The binder covers the edge of a β-sheet, and the helix and loops beside it, on an ACT domain-containing protein from Candidatus Bipolaricaulota. Every structure and binding effect described here comes from computation, not measurement.

Target sequence: MREATVGKELVIITGNRVGVLANIARVLADQGINILAVAVFAEGEEAELHLVPDSPSYALEALRKAEFEVEERNIVLVELPHRAGFLRRITDVLARQDLDIRYLYASAFEAGHSSLVVFSCTNNAKAVTLLREK

Starting minibinder, 64 residues: SAMERFAAIVKEANKNPDDVEDAVQQVMQVVDESPEVESAVLAFRRNEKTGKGTVSIAVELRPS

Predicted starting complex, target first:
């Protein structure tokens, strides 16, 4: 899996309100920043948004200027074709080394496009090394 | 419908959240088969204090 890398995600804590993701997307779009993957974890009246932008440092700056509470975290990025078995190979490699997944999200688009899998585990750098050795 | 299929996938995945790879593959298949779906994101999160995992989904539909 030569497409595995350590990447950056942005984690945004915000109110669980209609339109908040659209506002975040607009802030990033105004700066020409694409969102590659997003996940929403809602907890009552608060939402924790995870997003992977194509320009993490610029996205962080833009969102903080727009007064969002944002932090940057390291994660593992894996680009996969739409084919069965690739994700299972990832989880098997991690399990052999006792690396636990803390969270995972995956984007799917039209057929013929690759999917982006984003995850955090107990040791992200080790996970990337193991995935690249195959 | 695509939305009914996504709901079934998430419901089943939440019975055994630690085995999320089947759910990811099923979501990808629904997106491939459903032209009204622009994108879908399946998310898994483990509560580090309890060890409990949960699965959720976000779906973006094309305007009709």
């Amino acid at each position: 899996m030569r497409e595995a890398t350590v990447g950056k995600e942005l984690v945004i804590i915000t109110g669980n309100r209609v339109g908040v993701l659209a506002n975040i997307a607009r802030v990033l779009a105004d700066q020409g920043i694409n969102i590659l993957a997003v996940a929403v974890f809602a907890e009552g009246e608060e939402a924790e948004l995870h997003l992977v932008p194509d320009s993490p440092s610029y996205a962080l700056e833009a969102l903080r200027k727009a007064e969002f509470e944002v932090e940057e975290r390291n994660i593992v990025l894996v680009e996969l074709p739409h084919r069965a078995g690739f994700l299972r190979r990832i989880t098997d490699v991690l399990a052999r080394q006792d690396l636990d997944i803390r969270y995972l999200y995956a984007s799917a688009f039209e057929a013929g496009h690759s999917s982006l899998v984003v995850f955090s585990c107990t040791n992200n750098a080790k996970a990337v090394t193991l995935l690249r050795e195959k | 419908s695509a939305m009914e299929r996504f709901a079934a996938i998430v419901k089943e995945a939440n019975k055994n959240p630690d085995d999320v790879e089947d759910a990811v593959q099923q979501v990808m298949q629904v997106v491939d088969e459903s032209p009204e779906v622009e994108s879908a994101v399946l998310a898994f999160r483990r509560n580090e204090k309890t060890g409990k995992g949960t699965v959720s989904i976000a779906v973006e539909l094309r305007p009709s």

The binder's first strand extends the target's sheet: binder Ala40, Leu42, Phe44 and Arg46 form backbone hydrogen bonds with target Ala108, Ala106, Leu104 and Arg102, respectively. The intervening side chains point to the opposite face, toward target Val38, Phe41 and Tyr103. The binder's second helix lies against target Ala84, Leu87, Ala106 and Ala108. Each design is made from the best design so far, initially the starting sequence, and its mutations carry forward only if it ranks higher.

## Design 1: Position 42

What happens when binder Leu42, in the pairing strand, changes to Trp?

Predicted binding is weaker. Leu42 pairs through its backbone with target Ala106, whereas the Trp variant cannot be placed reliably. The bulky indole may not fit here.

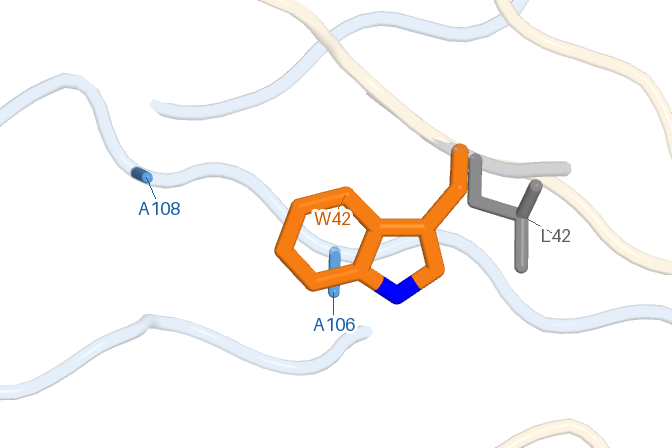
Binder Leu42 to Trp near target Ala106 and Ala108, with the old side chain gray, the new one orange and target residues blue. In every panel, a dashed line is a polar contact in that particular model; a bond that most other predictions lack is treated as absent in the text.

## Design 2: Positions 21 and 44

How does the binder fare with Glu21 to Gln in its second helix and Phe44 to Ile in its pairing strand?

It ranks lower. Originally, Glu21 rests on target Leu87, and Phe44 on target Ile101 and Tyr103. The variant has no dependable pose, and the effects of losing the charge and the ring cannot be separated.

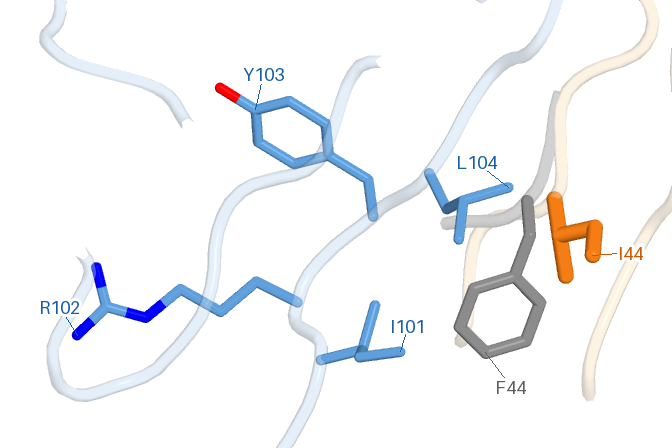
Binder Phe44 to Ile beside target Ile101 through Leu104.

## Design 3: Positions 44 and 48

What about binder Phe44 to Val, with Glu48 to Lys in the following loop?

The pair is predicted to weaken binding. Valine offers less packing surface, and lysine puts a positive charge where binder Glu48 forms a salt bridge with target Arg102. Either could matter, but the new geometry is uncertain.

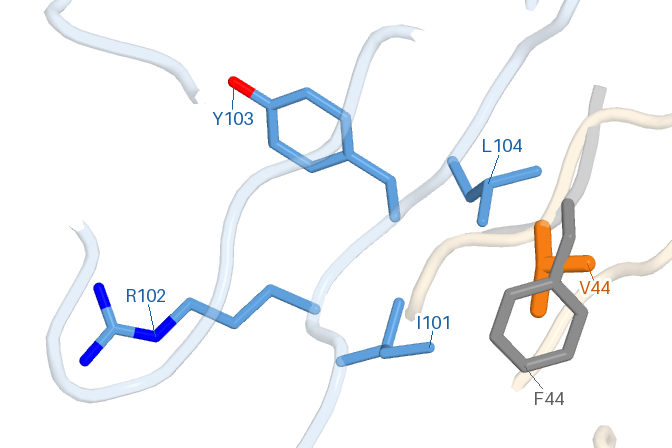
Binder Phe44 to Val beside target Ile101 through Leu104.

## Design 4: Positions 44 and 48 again

And if the binder takes Phe44 to Glu and Glu48 to Ala?

It is less likely to bind, by the model. An acid replaces the ring beside hydrophobic target Ile101, and alanine cannot form a salt bridge with target Arg102. Without a trustworthy pose, both explanations remain tentative.

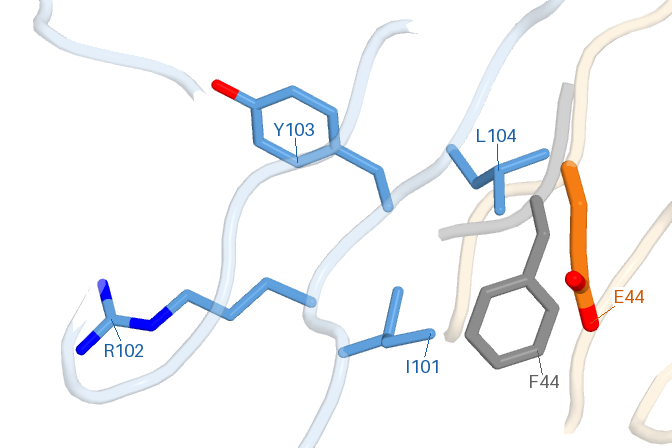
Binder Phe44 to Glu beside target Ile101 through Leu104.

## Design 5: Position 43

What does Ala43 to Ile do in the binder's pairing strand?

The ranking is about the same, so alanine stays. Ala43 touches target Phe41. Isoleucine offers more hydrophobic surface, but the modelled complex is too uncertain to show whether that surface is used.

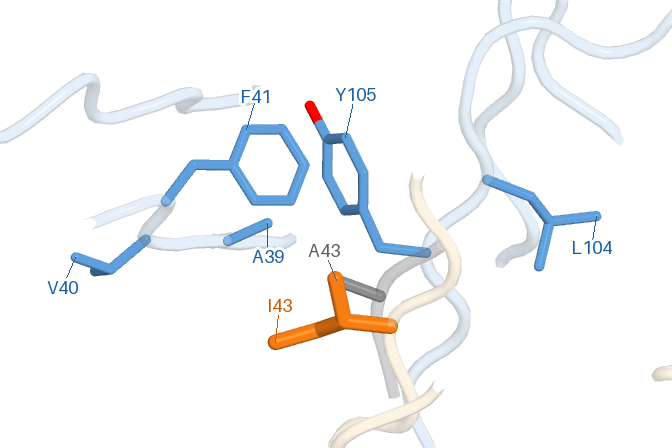
Binder Ala43 to Ile near target Ala39, Val40, Phe41 and Tyr105.

## Design 6: Position 24

What follows from Val24 to Tyr in the binder's second helix?

Predicted binding is much stronger, and this becomes the best design so far. Tyrosine keeps valine's contacts with target Leu87 and Ala106, and adds hydrogen bonds to target Ser115 and the Ser107 backbone. It seems to suit a hydrophobic patch with polar groups at the far end.

Elsewhere, binder Asp19 gains a salt bridge with target Arg88, binder Val20 meets target Leu87, and binder Glu21 bonds to the backbone of target Gly85. A few contacts disappear, including binder Asp32's hydrogen bond to target His82.

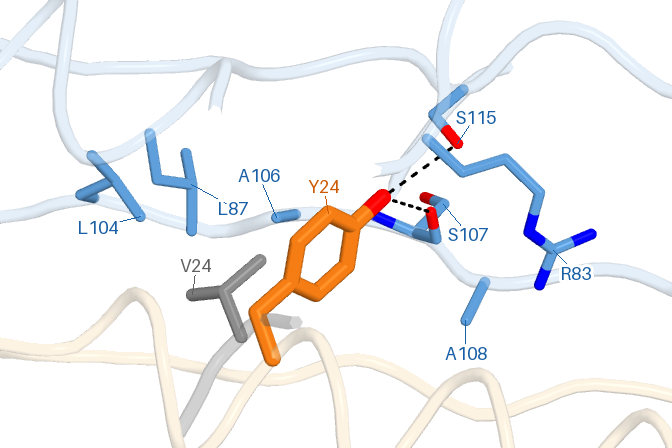
Binder Val24 to Tyr among target Leu87, Ala106, Ser107 and Ser115.

## Design 7: Position 24 again

How does binder Tyr24 to Met compare?

The modelled interface deteriorates. Methionine lies against target Leu87, Ala106 and Ala108 but makes neither of tyrosine's hydrogen bonds, suggesting that hydrophobic contact alone does not fully satisfy this site.

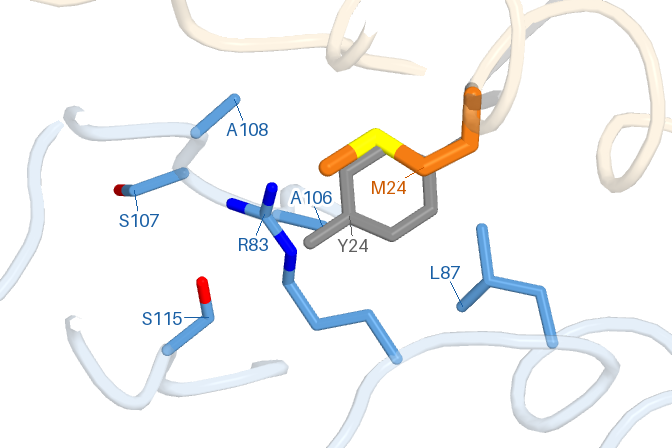
Binder Tyr24 to Met among target Leu87, Ala106, Ala108 and Ser115.

## Design 8: Position 40

What is the effect of Ala40 to Tyr in the binder's pairing strand?

The design ranks far lower. Tyrosine keeps the backbone bond to target Ala108 and adds packing there, but binder residues 19 to 21 lose contacts with target Gly85, Leu87 and Arg88. The ring may wedge the binder's helix out of position.

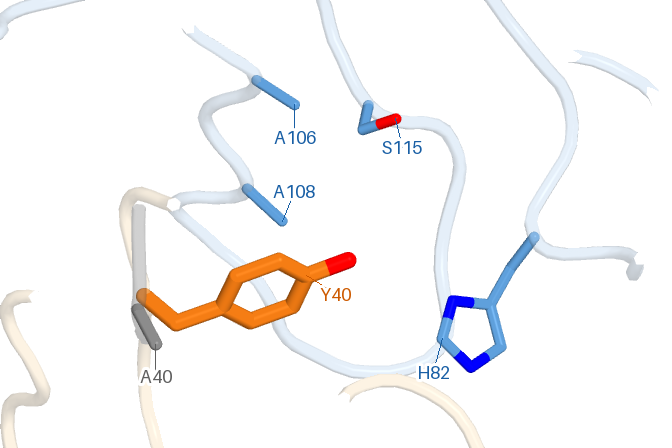
Binder Ala40 to Tyr near target His82, Ala106, Ala108 and Ser115.

## Design 9: Positions 19 and 31

What if the binder combines Asp19 to Leu, in a loop, with Val31 to Glu, in the second helix?

Predicted binding is much weaker. Leu19 gives up the salt bridge to target Arg88, and its neighbours lose contacts with target Gly85 and Leu87. Binder Glu31 touches target Phe109 as valine does, but brings a charge against a nonpolar ring. Either mutation could be responsible.

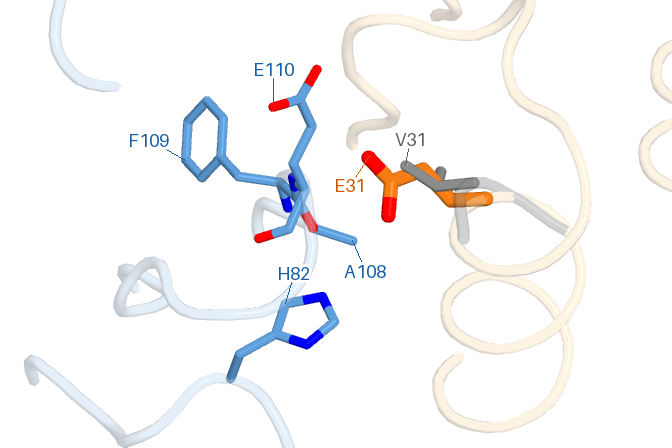
Binder Val31 to Glu near target His82, Phe109 and Glu110.

## Design 10: Positions 28 and 58

How do Met28 to Leu in the binder's second helix and Ala58 to Leu in its second strand fare?

They are predicted to strengthen binding, and both carry forward. Binder residue 28 trades contact with target Arg83 for Ala108. Binder Leu58 just grazes target Leu21, Val38 and Val40, where alanine has no lasting contact. Both leucines face nonpolar partners, but neither can be credited alone.

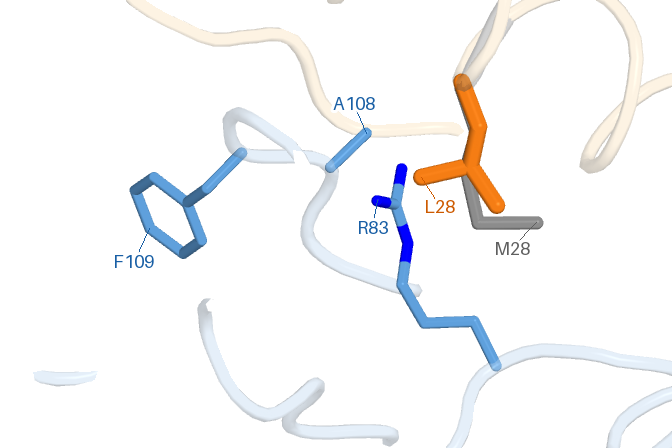
Binder Met28 to Leu near target Arg83, Ala108 and Phe109.

## Design 11: Positions 21 and 24

What comes of Glu21 to Lys and Tyr24 to Phe, both in the binder's second helix?

The design ranks lower. Phenylalanine fills tyrosine's site but lacks its hydrogen-bonding hydroxyl. Lysine loses glutamate's bonds to the backbone of target Gly85, Leu87 and Arg88, at the start of a helix, where an acid is generally welcome. Both losses plausibly contribute.

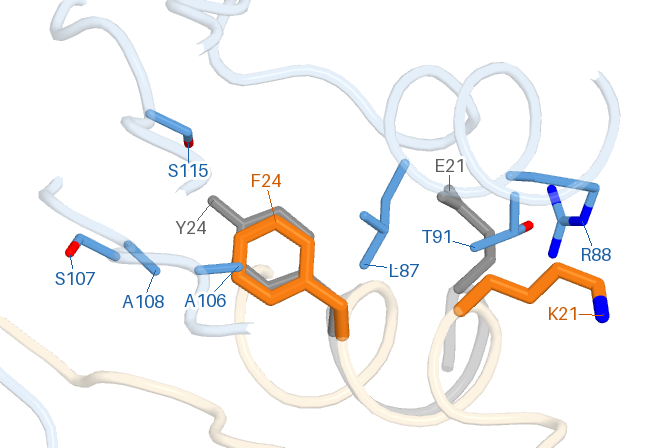
Binder Tyr24 to Phe and Glu21 to Lys near target Leu87, Arg88, Ser107 and Ser115.

## Design 12: Positions 24 and 45

How does the binder respond to Tyr24 to Leu, with Arg45 to Lys in the pairing strand?

By the model, it is far less likely to bind. Like arginine, lysine lies on target Phe41 and Tyr103 and forms a salt bridge with target Glu48. Leucine retains only the contact with target Leu87. That points toward the loss of tyrosine, although the mutations are not separated.

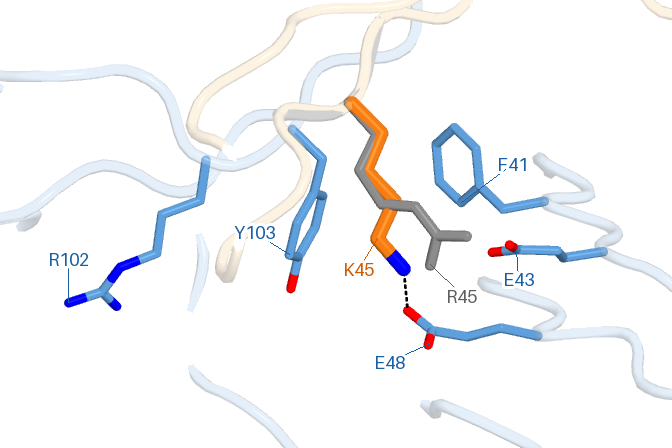
Binder Arg45 to Lys near target Phe41, Glu48 and Tyr103.

## Design 13: Positions 43 and 60

What do Ala43 to Gln and Glu60 to Phe, on the binder's first and second strands, do together?

The modelled interface improves, and both are kept. Glutamine retains the contact with target Phe41, adds Ala39, and hydrogen-bonds to the target's Val40 backbone. Binder Phe60 reaches target Leu21 and Val38, where glutamate has no steady partner, and binder Leu58 settles on target Val40. Broader coverage of this hydrophobic face probably helps, though each mutation's share is unknown.

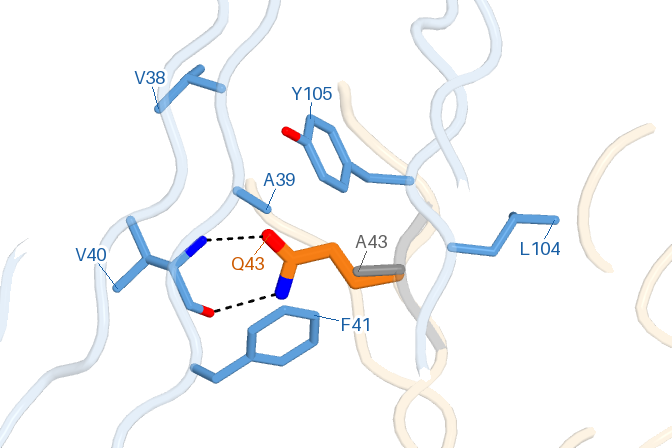
Binder Ala43 to Gln near target Ala39, Val40 and Phe41.

## Design 14: Positions 20 and 44

What about Val20 to Leu in the binder's second helix, with Phe44 to Tyr?

Predicted binding hardly changes, and neither is kept. Leucine adds target Leu104 to the existing Leu87 contact. Tyrosine preserves the packing on target Ile101 and the strand pairing, although binder Arg46 loses its hydrogen bond to that isoleucine. Either aromatic ring appears acceptable.

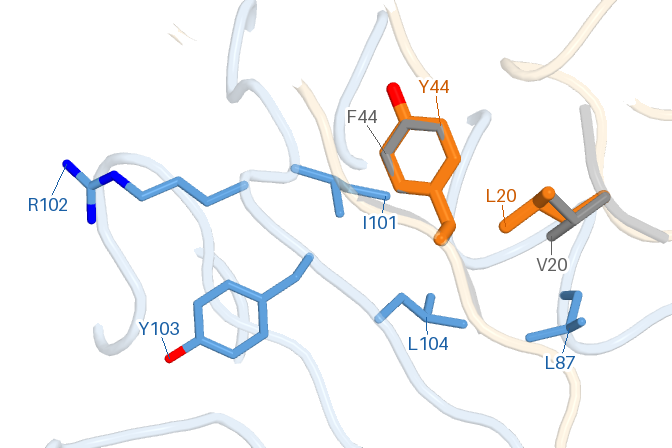
Binder Phe44 to Tyr and Val20 to Leu near target Leu87, Ile101 and Leu104.

## Design 15: Positions 32 and 45

Where do Asp32 to Leu, in the binder's second helix, and Arg45 to Ile leave the design?

It ranks about level and is not adopted. Leucine exchanges a hydrogen bond to the backbone of target Ala111 for contact with target Glu110. Isoleucine gives up salt bridges to target Glu43 and Glu48 but still covers target Phe41 and Tyr103, hinting that the charge is dispensable.

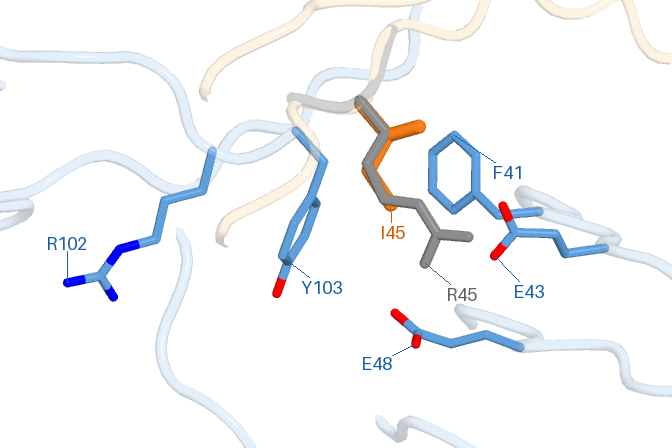
Binder Arg45 to Ile near target Phe41, Glu43, Glu48 and Tyr103.

## Design 16: Position 45

What happens with binder Arg45 to Pro?

The mutation is predicted to weaken binding greatly. Proline keeps contact with target Phe41 but loses target Tyr103 and both salt bridges, while binder Phe44 and Arg46 lose their hold on target Ile101. Since the isoleucine design manages without those bridges, the likelier causes are lost packing and distortion of the strand by proline's constrained backbone.

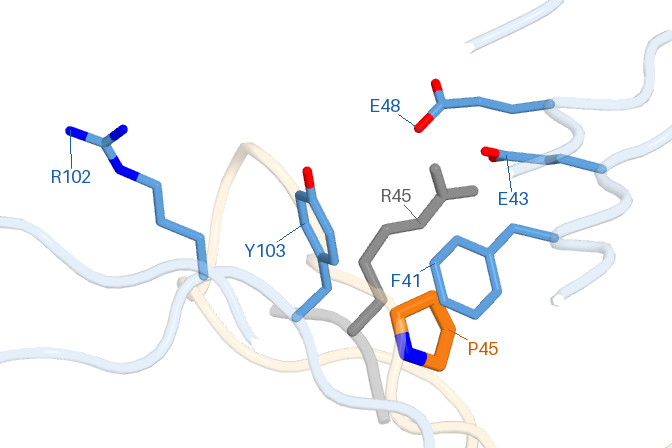
Binder Arg45 to Pro near target Phe41, Arg102 and Tyr103.

## Design 17: Positions 41 and 62

How does the binder fare with Val41 to Leu in its pairing strand and Arg62 to Phe near its C terminus?

The modelled interface deteriorates sharply. Valine touches target Tyr105, while leucine also meets target Val38, Ala39, Ala106 and Ser107, which could reflect crowding. Phenylalanine loses arginine's salt bridge to target Glu110 and finds no stable partner. The cost may come from either site.

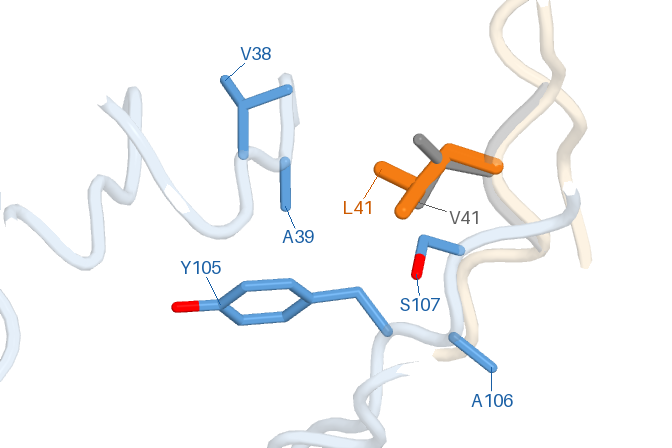
Binder Val41 to Leu among target Val38, Ala39, Tyr105 and Ser107.

## Design 18: Positions 42 and 48

What results from binder Leu42 to Ile and Glu48 to Ser?

Predicted binding is essentially unchanged, so neither carries forward. Isoleucine keeps the backbone bond to target Ala106 and adds packing there. Binder Glu48 only brushes target Arg102 in the best design so far, so serine probably forfeits little.

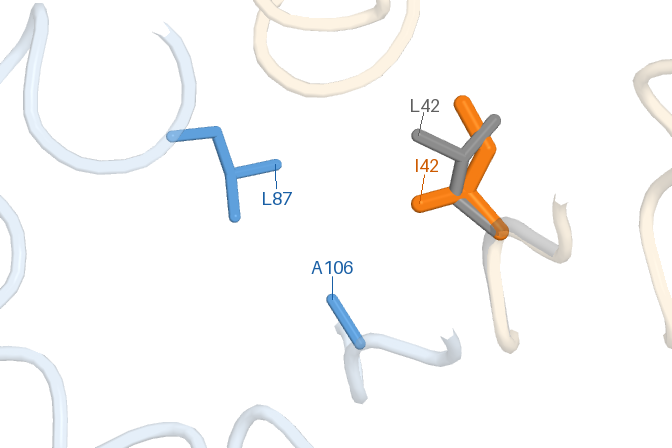
Binder Leu42 to Ile near target Leu87 and Ala106.

## Design 19: Position 58

What does Leu58 to Phe do on the binder's second strand?

The ranking barely moves, and leucine stays. Both side chains rest on target Val40, and the ring also reaches target Leu21. The contacts do not explain why this brings no predicted gain.

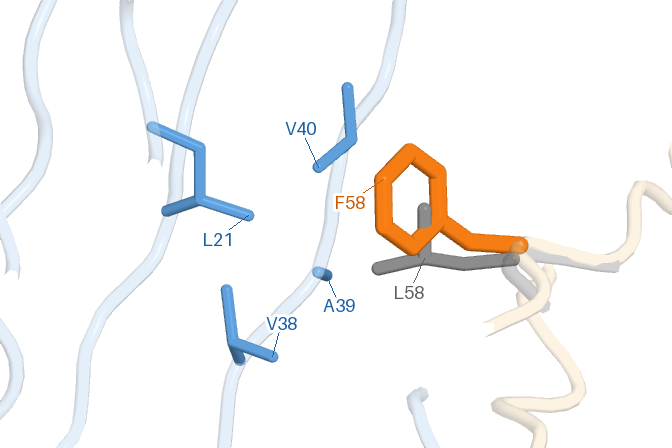
Binder Leu58 to Phe near target Leu21, Val38 and Val40.

## The overall best design

Design 13 is the best overall and ranks far above the start, with a confidently modelled interface. It carries Val24 to Tyr, Met28 to Leu, Ala43 to Gln, Ala58 to Leu and Glu60 to Phe.

Final sequence: SAMERFAAIVKEANKNPDDVEDAYQQVLQVVDESPEVESAVLQFRRNEKTGKGTVSILVFLRPS

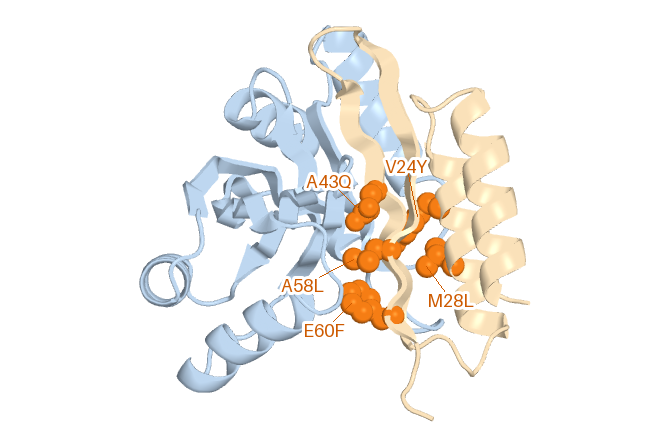
The final complex, with the target pale blue, the binder pale orange and side chains that differ from the start as orange spheres.

## What this target wants

The predictions favor a binder strand, at positions 40 to 46, paired with target Arg102 through Ala108. They prefer a small residue at 40, a medium aliphatic one at 42 and, judging from paired mutations, an aromatic ring at 44. Position 45 appears to need packing on target Phe41 and Tyr103 more than charge.

On the binder's helix, the clearest preference is Tyr24, which combines packing on target Leu87 and Ala106 with hydrogen bonds to target Ser107 and Ser115. Paired mutations also support binder Leu28, Gln43, and hydrophobic residues at 58 and 60 facing target Leu21, Val38 and Val40. With the same caveat, the predictions favor keeping binder Asp19 and Glu21 near target Arg88, binder Arg62 near target Glu110, and the binder's valines at 31 and 41.

In the binder, the predictions argue against bulky rings at 40 or 42, proline at 45, and trading Tyr24 for a purely hydrophobic side chain.